Designing a nanobody against an aldo/keto reductase

The site on this aldo/keto reductase from Methanobacteriaceae poses a problem of mixed chemistry. Oily and aromatic side chains lie among acidic loop residues and basic helix residues, so a binder must cover the greasy parts without stranding the charges.

The target sequence: MKKLGFGLMRLPLFDEGDYSSVNQDLVNQMVDLFMDNGFNYFDTGYVYLGGNSEKSFRKAVVERYSRDSYVIADKLPLFDFEDVGQMQVIFDKQLERCGVDYFDYYLLHNVSTMNSANFIKLIPLNLLGI

The starting binder, a 118-residue nanobody: QVQLVESGGGLVQPGGSLRLSCVASGFTDGIYLTNWFRQAPGKEREFVAGVLDLDDVTYYADSVKGRFTVSRDDAKNTVYLQMNSLKPEDTGVYYCKRSSLGSLSSLWGQGTQVTVSS

In silico complex, binder last:
Amino acid sequence: MKKLGFGLMRLPLFDEGDYSSVNQDLVNQMVDLFMDNGFNYFDTGYVYLGGNSEKSFRKAVVERYSRDSYVIADKLPLFDFEDVGQMQVIFDKQLERCGVDYFDYYLLHNVSTMNSANFIKLIPLNLLGI
Amino acid sequence: QVQLVESGGGLVQPGGSLRLSCVASGFTDGIYLTNWFRQAPGKEREFVAGVLDLDDVTYYADSVKGRFTVSRDDAKNTVYLQMNSLKPEDTGVYYCKRSSLGSLSSLWGQGTQVTVSS
């Protein structure tokens, strides 16, 4: 059986030039259809729609469905970080934006375009444990 | 050409304030992490503070928390470092460093001198 997920990288916008113009009513309807068909896997990212993807997920799913009814995957954006603390503040911001206490999956964004061994050295186990 | 130019350094007495600027030019539209570093004579370059383009996601070294504030002005392609309650230990050359999304490499500015002494 194929696994189907709801990706929040591209959402309906009232103004295609304005990432804050998410048509939230339409997103909510798309989520309801997805959930009504027995699916529950969602995927978002820190940089998606300038941060509005994570906020839209909060409004459409977290505020409207019980935590045990869905699965959420988020991603760490890849920069030349100086300190694990920089990753931690991003992770904490993502929890806040999404309105969740934890992610079911937390991925490395664009790992295929970077040396994965170096990136793994920078991600502490406690970040993944939170 | 792509470059970062720091300015705003100078000589200041202990307890004083300075605001440094990091002006970016020639960068494409994108999402950037901009970090401030400093280097005292004979010492290694050390991280001071950083800001990520999206939201006010900032991070500070313990030695400057509560005294320094990093901010952005996107219209001017500029990142600022407001330095208050300056101490002699803050003396050094201050550099900004910028990396783009998906890159483990960065571009450095040439630095601006900050001297804190009576």

All structures and outcomes here are computed, and none has been measured. Residues are numbered sequentially along each chain, not by an antibody scheme. Each trial edits the best design so far, called the parent.

Q: The binder's V57, in CDR2, rests against the target's V89, I90 and K93. Is V57L predicted to enhance affinity, weaken it or leave it alone?

A: Enhance it, greatly. Leucine keeps those contacts and reaches the target's Y46, whose hydrogen bond shifts from the binder's L54 backbone to D55. The longer side chain probably fills the space better. V57L is carried forward.

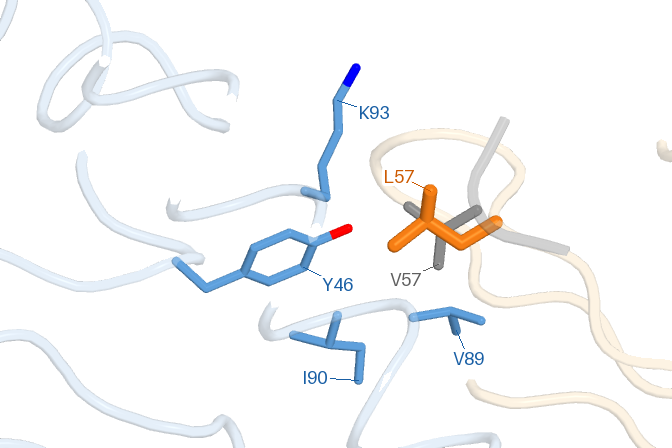
V57L beside the target's Y46, V89, I90 and K93, with the old side chain gray, the new one orange and target residues blue. In every panel, a dashed line is a polar contact in that particular model; the text counts only contacts that most of the models share.

Q: The binder's L57 now touches the target's Y46, V89, I90 and K93. What is the predicted effect of L57I on binding?

A: Negative. Isoleucine touches the same residues, so the contacts don't explain it. Like valine, it branches close to the backbone, which may suit this spot less well. Leucine stays.

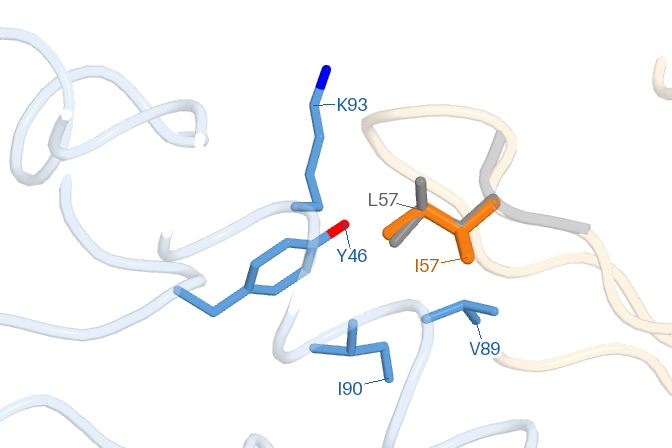
L57I with the target's Y46, V89, I90 and K93.

Q: In CDR3, the binder's S103 only grazes the target's L78, F79 and D80. With S103R, would the modelled binder hold on more firmly?

A: No, about as firmly as before. R103 makes a backbone-to-backbone hydrogen bond with the target's D80, but its charge finds no steady partner. The parent stands.

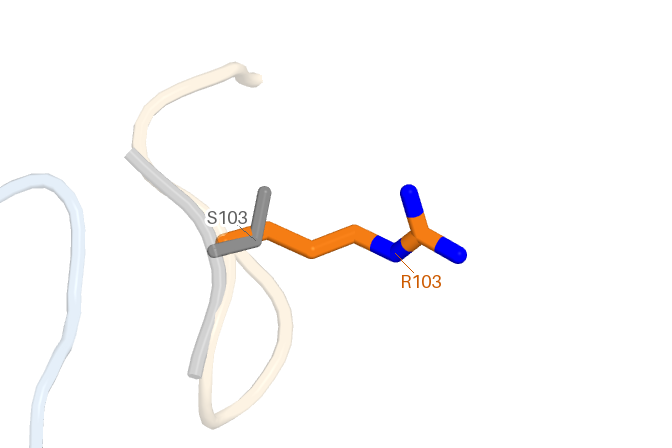
S103R, with no target residue near enough to draw.

Q: The binder's Y59, in CDR2, hydrogen-bonds to the target's D83 and lies against D83, G85 and Q86. Is Y59I neutral for predicted binding?

A: No, it is very detrimental, and Y59 stays. Isoleucine touches the target's G85, Q86 and V89 but loses D83 altogether. Tyrosine likely suits this polar edge because it offers both a broad ring and a hydroxyl for the acid.

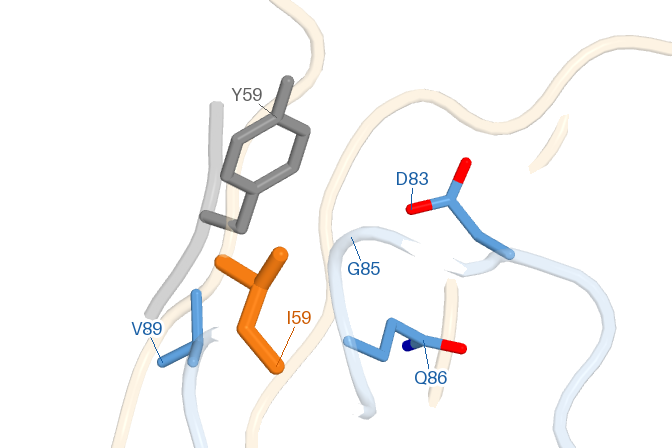
Y59I with the target's D83, G85, Q86 and V89.

Q: Back at the binder's S103, which brushes the target's L78, F79 and D80, how does S103G look for binding?

A: Unremarkable, with predicted binding about unchanged, so serine stays. Glycine makes a backbone hydrogen bond with the target's L78. Since arginine and glycine both pass, the side chain here seems to matter little.

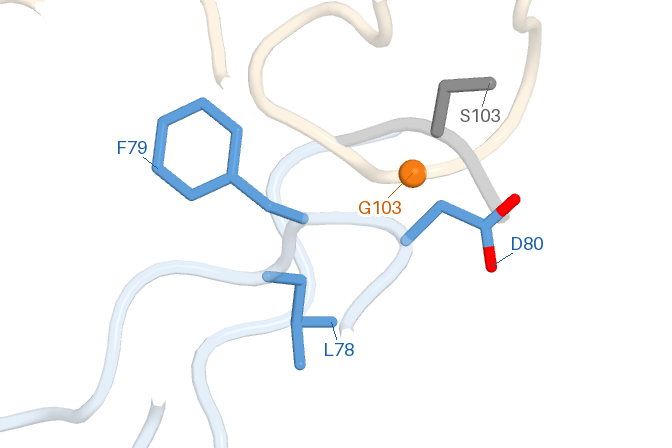
S103G with the target's L78, F79 and D80.

Q: The binder's S99, in CDR3, sits against the target's D80 and hydrogen-bonds to its backbone. Does S99N help, hurt or do neither?

A: Neither, by prediction. Asparagine keeps that bond and adds contact with the target's F79, while the binder's I31 loses F79. It may be an even trade, and it isn't kept.

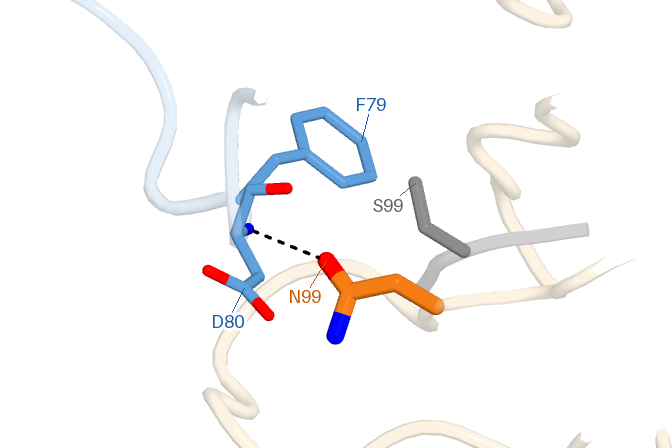
S99N with the target's F79 and D80.

Q: The binder's D55, in CDR2, forms a salt bridge with the target's R97, hydrogen-bonds to Y46 and leans on Y46 and K93. How should the predicted effect of D55R on affinity be classified?

A: Strongly detrimental. Arginine loses those interactions and only skims R97. A positive charge facing the target's K93 and R97 is probably repelled where an acid is welcome. D55 stays.

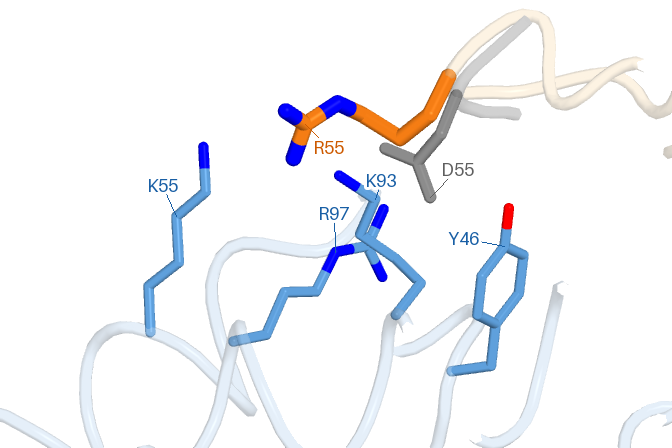
D55R with the target's Y46, K55, K93 and R97.

Q: The binder's L33, in CDR1, nestles against the target's F79 and F81. What is the expected effect of L33R on binding?

A: Sharply negative, and it is dropped. Arginine keeps both rings, forms a salt bridge with the target's E82, and hydrogen-bonds to Q86 and the D80 backbone. However, the binder's N35 and F47 lose Q86, and its I31 loses F79. Burying a charge beside aromatic rings may cost more than the new bonds repay.

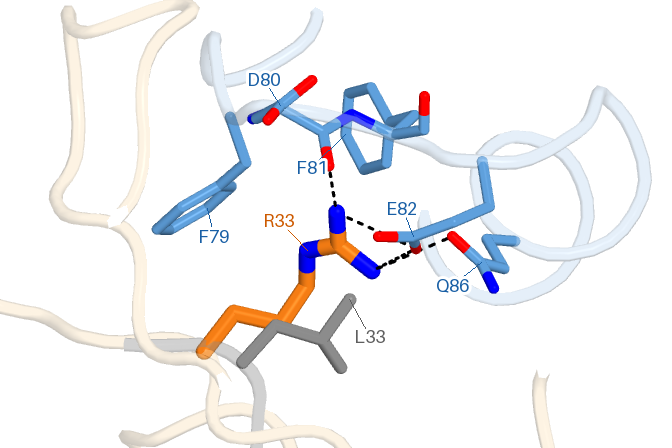
L33R with the target's F79, D80, F81, E82 and Q86.

Q: The binder's L54, in CDR2, touches the target's Y46 and G50. Would L54Y give a firmer predicted grip?

A: No, a much weaker one. Tyrosine adds contact with the target's V47 and hydrogen bonds to the backbone of V47, G50 and G51. Meanwhile the binder's L52, D55 and L57 lose their packing against I90, K93 and Y46, respectively. The larger ring may push CDR2 out of place. Leucine stays.

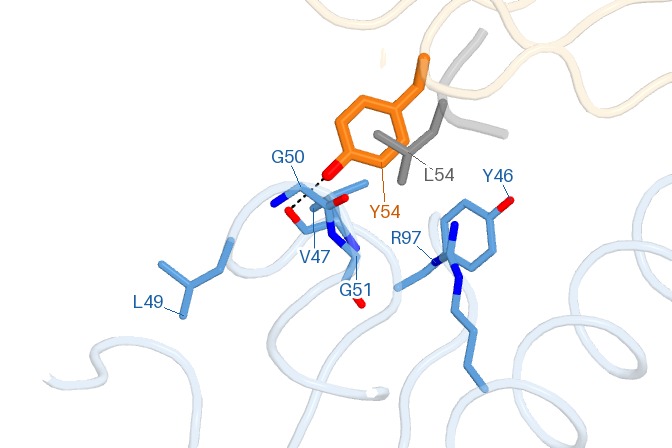
L54Y with the target's Y46, V47, G50, G51 and nearby residues.

Q: In CDR1, the binder's I31 contacts the target's V47 and F79, and its L33 contacts F79 and F81. Is I31Y/L33W a neutral change?

A: No, it is predicted to be beneficial, and both edits enter the parent. Y31 retains V47, while W33 gives up F81 and spans F79, Q86, V89 and I90. The broad indole plausibly links the target's loop and helix, though this trial cannot divide the credit between the edits.

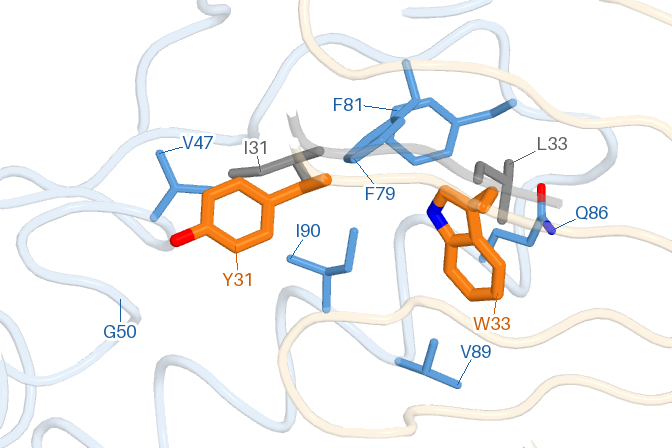
I31Y/L33W with the target's V47, F79, F81, Q86, V89 and I90 among those drawn.

Q: The binder's Y32 makes only glancing contact with the target's F79, while its W33 covers F79, Q86, V89 and I90. How does Y32D/W33Y look?

A: Poor, as predicted binding deteriorates. D32 has no steady contact. Y33 keeps F79 and Q86 and hydrogen-bonds to D83, but lets go of V89 and I90. Lost hydrophobic cover could be the cause, although either edit may contribute. Neither is kept.

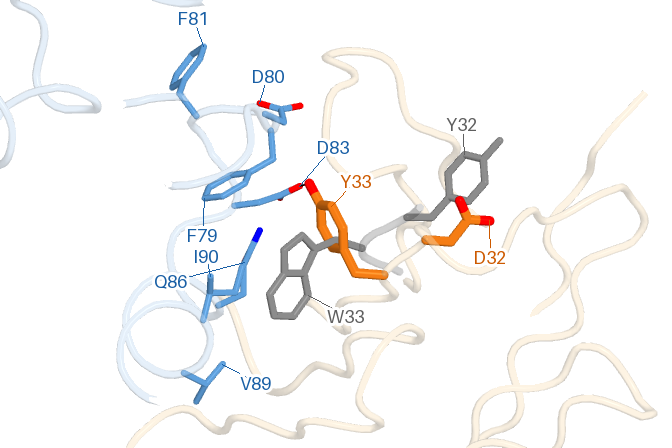
Y32D/W33Y with the target's F79, D83, Q86, V89, I90 and their neighbors.

Q: In this parent, the binder's S99 lightly brushes the target's F79, D80 and E82. How does S99K rate: helpful, harmful or neutral?

A: Harmful in the model, so serine stays. Lysine lies against D80 and forms a salt bridge with E82, while the binder's L52 loses the target's F79. The binder's K97 already pairs with E82, so another positive charge may crowd a spot that tolerated neutral asparagine.

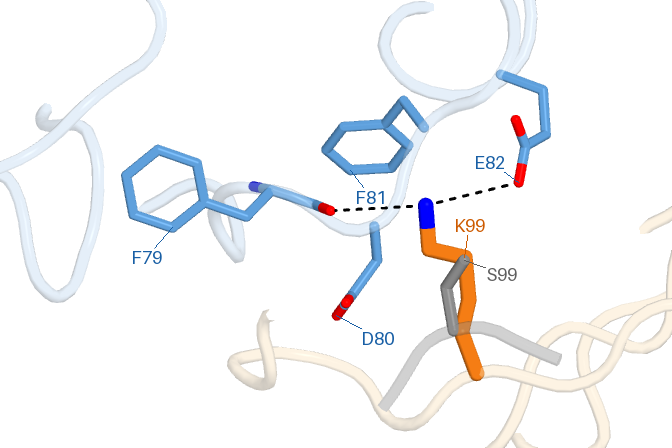
S99K with the target's F79, D80, F81 and E82.

Q: The binder's S100, in CDR3, hardly touches the target's L78 and F79. Is S100A enhancing, neutral or detrimental for predicted affinity?

A: Neutral. Alanine makes the same faint contacts, suggesting that the serine hydroxyl does little here. The parent is unchanged.

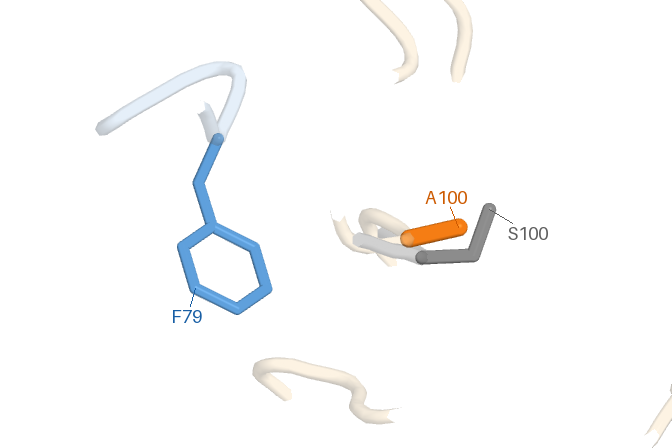
S100A beside the target's F79.

Q: The binder's D53, in CDR2, has no steady contact with the target. What does D53S do to computed binding?

A: Improves it, and the edit is carried forward. Serine has no steady contact either, so contacts offer no explanation. Removing a charge near the binder's D55 and D56 might help the loop settle, but that is a guess.

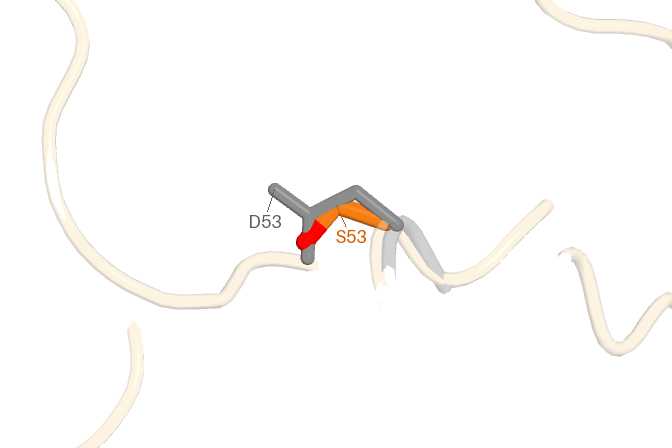
D53S, with no target residue in drawing range.

Q: The binder's W33 lies across the target's F79, Q86, V89 and I90. With W33L, would the binder be expected to hold more firmly?

A: No, less firmly. Leucine returns to F79 and F81, leaving the helix residues, and the binder's N35 loses the target's E82. Because Y31 remains in place, this trial isolates a benefit from tryptophan, probably its greater reach. W33 stays.

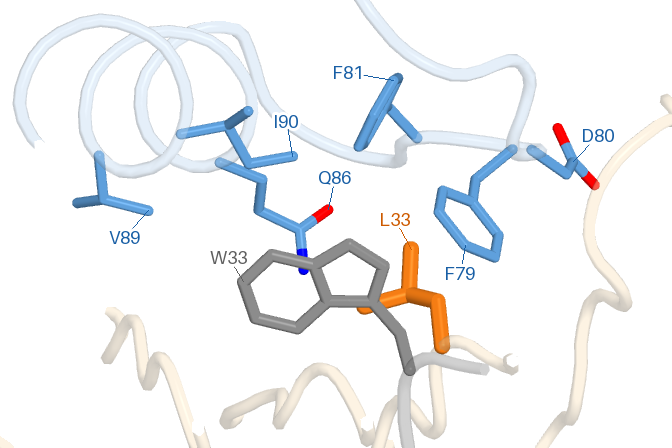
W33L with the target's F79, D80, F81, Q86, V89 and I90.

Q: The binder's L101, in CDR3, tucks against the target's V47, P77, L78 and F79. Is L101R neutral as far as predicted binding goes?

A: No, it is detrimental, and leucine stays. Arginine loses V47 and P77, and the binder's G102 loses its backbone hydrogen bond with the target's L78. This oily patch seems to offer a charge nothing in return.

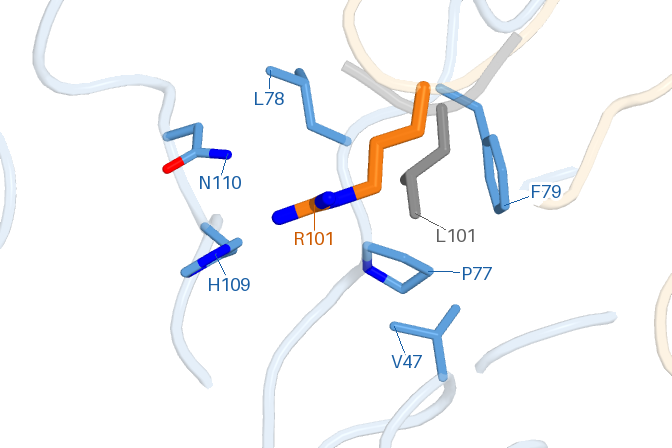
L101R with the target's V47, P77, L78, F79, H109 and N110.

The best design overall carries I31Y/L33W/D53S/V57L. Its predicted binding is far better than the start's, and its interface is modelled with confidence.

The final sequence: QVQLVESGGGLVQPGGSLRLSCVASGFTDGYYWTNWFRQAPGKEREFVAGVLSLDDLTYYADSVKGRFTVSRDDAKNTVYLQMNSLKPEDTGVYYCKRSSLGSLSSLWGQGTQVTVSS

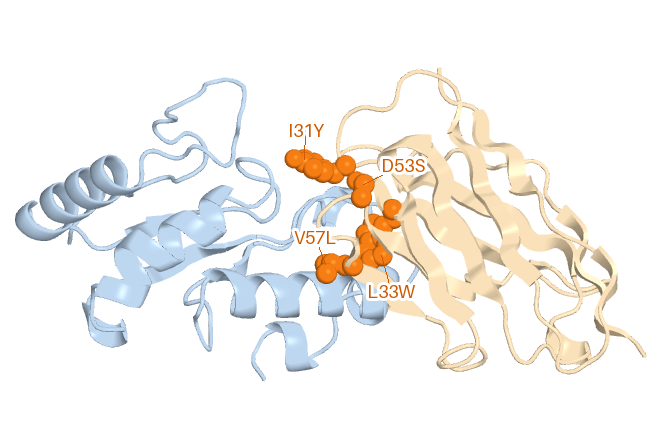
The final complex, with the target pale blue, the binder pale orange and side chains that differ from the start as orange spheres.

What does this target want? The predictions favor well-fitted hydrophobic side chains over its Y46, V47, F79, V89 and I90. On the binder, that means tryptophan at 33 and leucine at 54, 57 and 101, alongside L52 and Y31, whose separate contributions are untested. Around them, the models favor an acid at 55 facing the target's K93 and R97, and tyrosine at 59 reaching its D83. The binder's N35 and K97 also engage the target's E82, with F37 and F47 packed against it. Serine is preferred to aspartate at binder position 53, while 100 and 103 tolerate the edits tried.

The predictions argue against arginine at binder positions 33, 55 and 101, lysine at 99, valine or isoleucine at 57, isoleucine at 59 and tyrosine at 54. New hydrogen bonds and salt bridges are a poor guide on their own, since several edits that add them also disturb neighboring contacts and weaken predicted binding.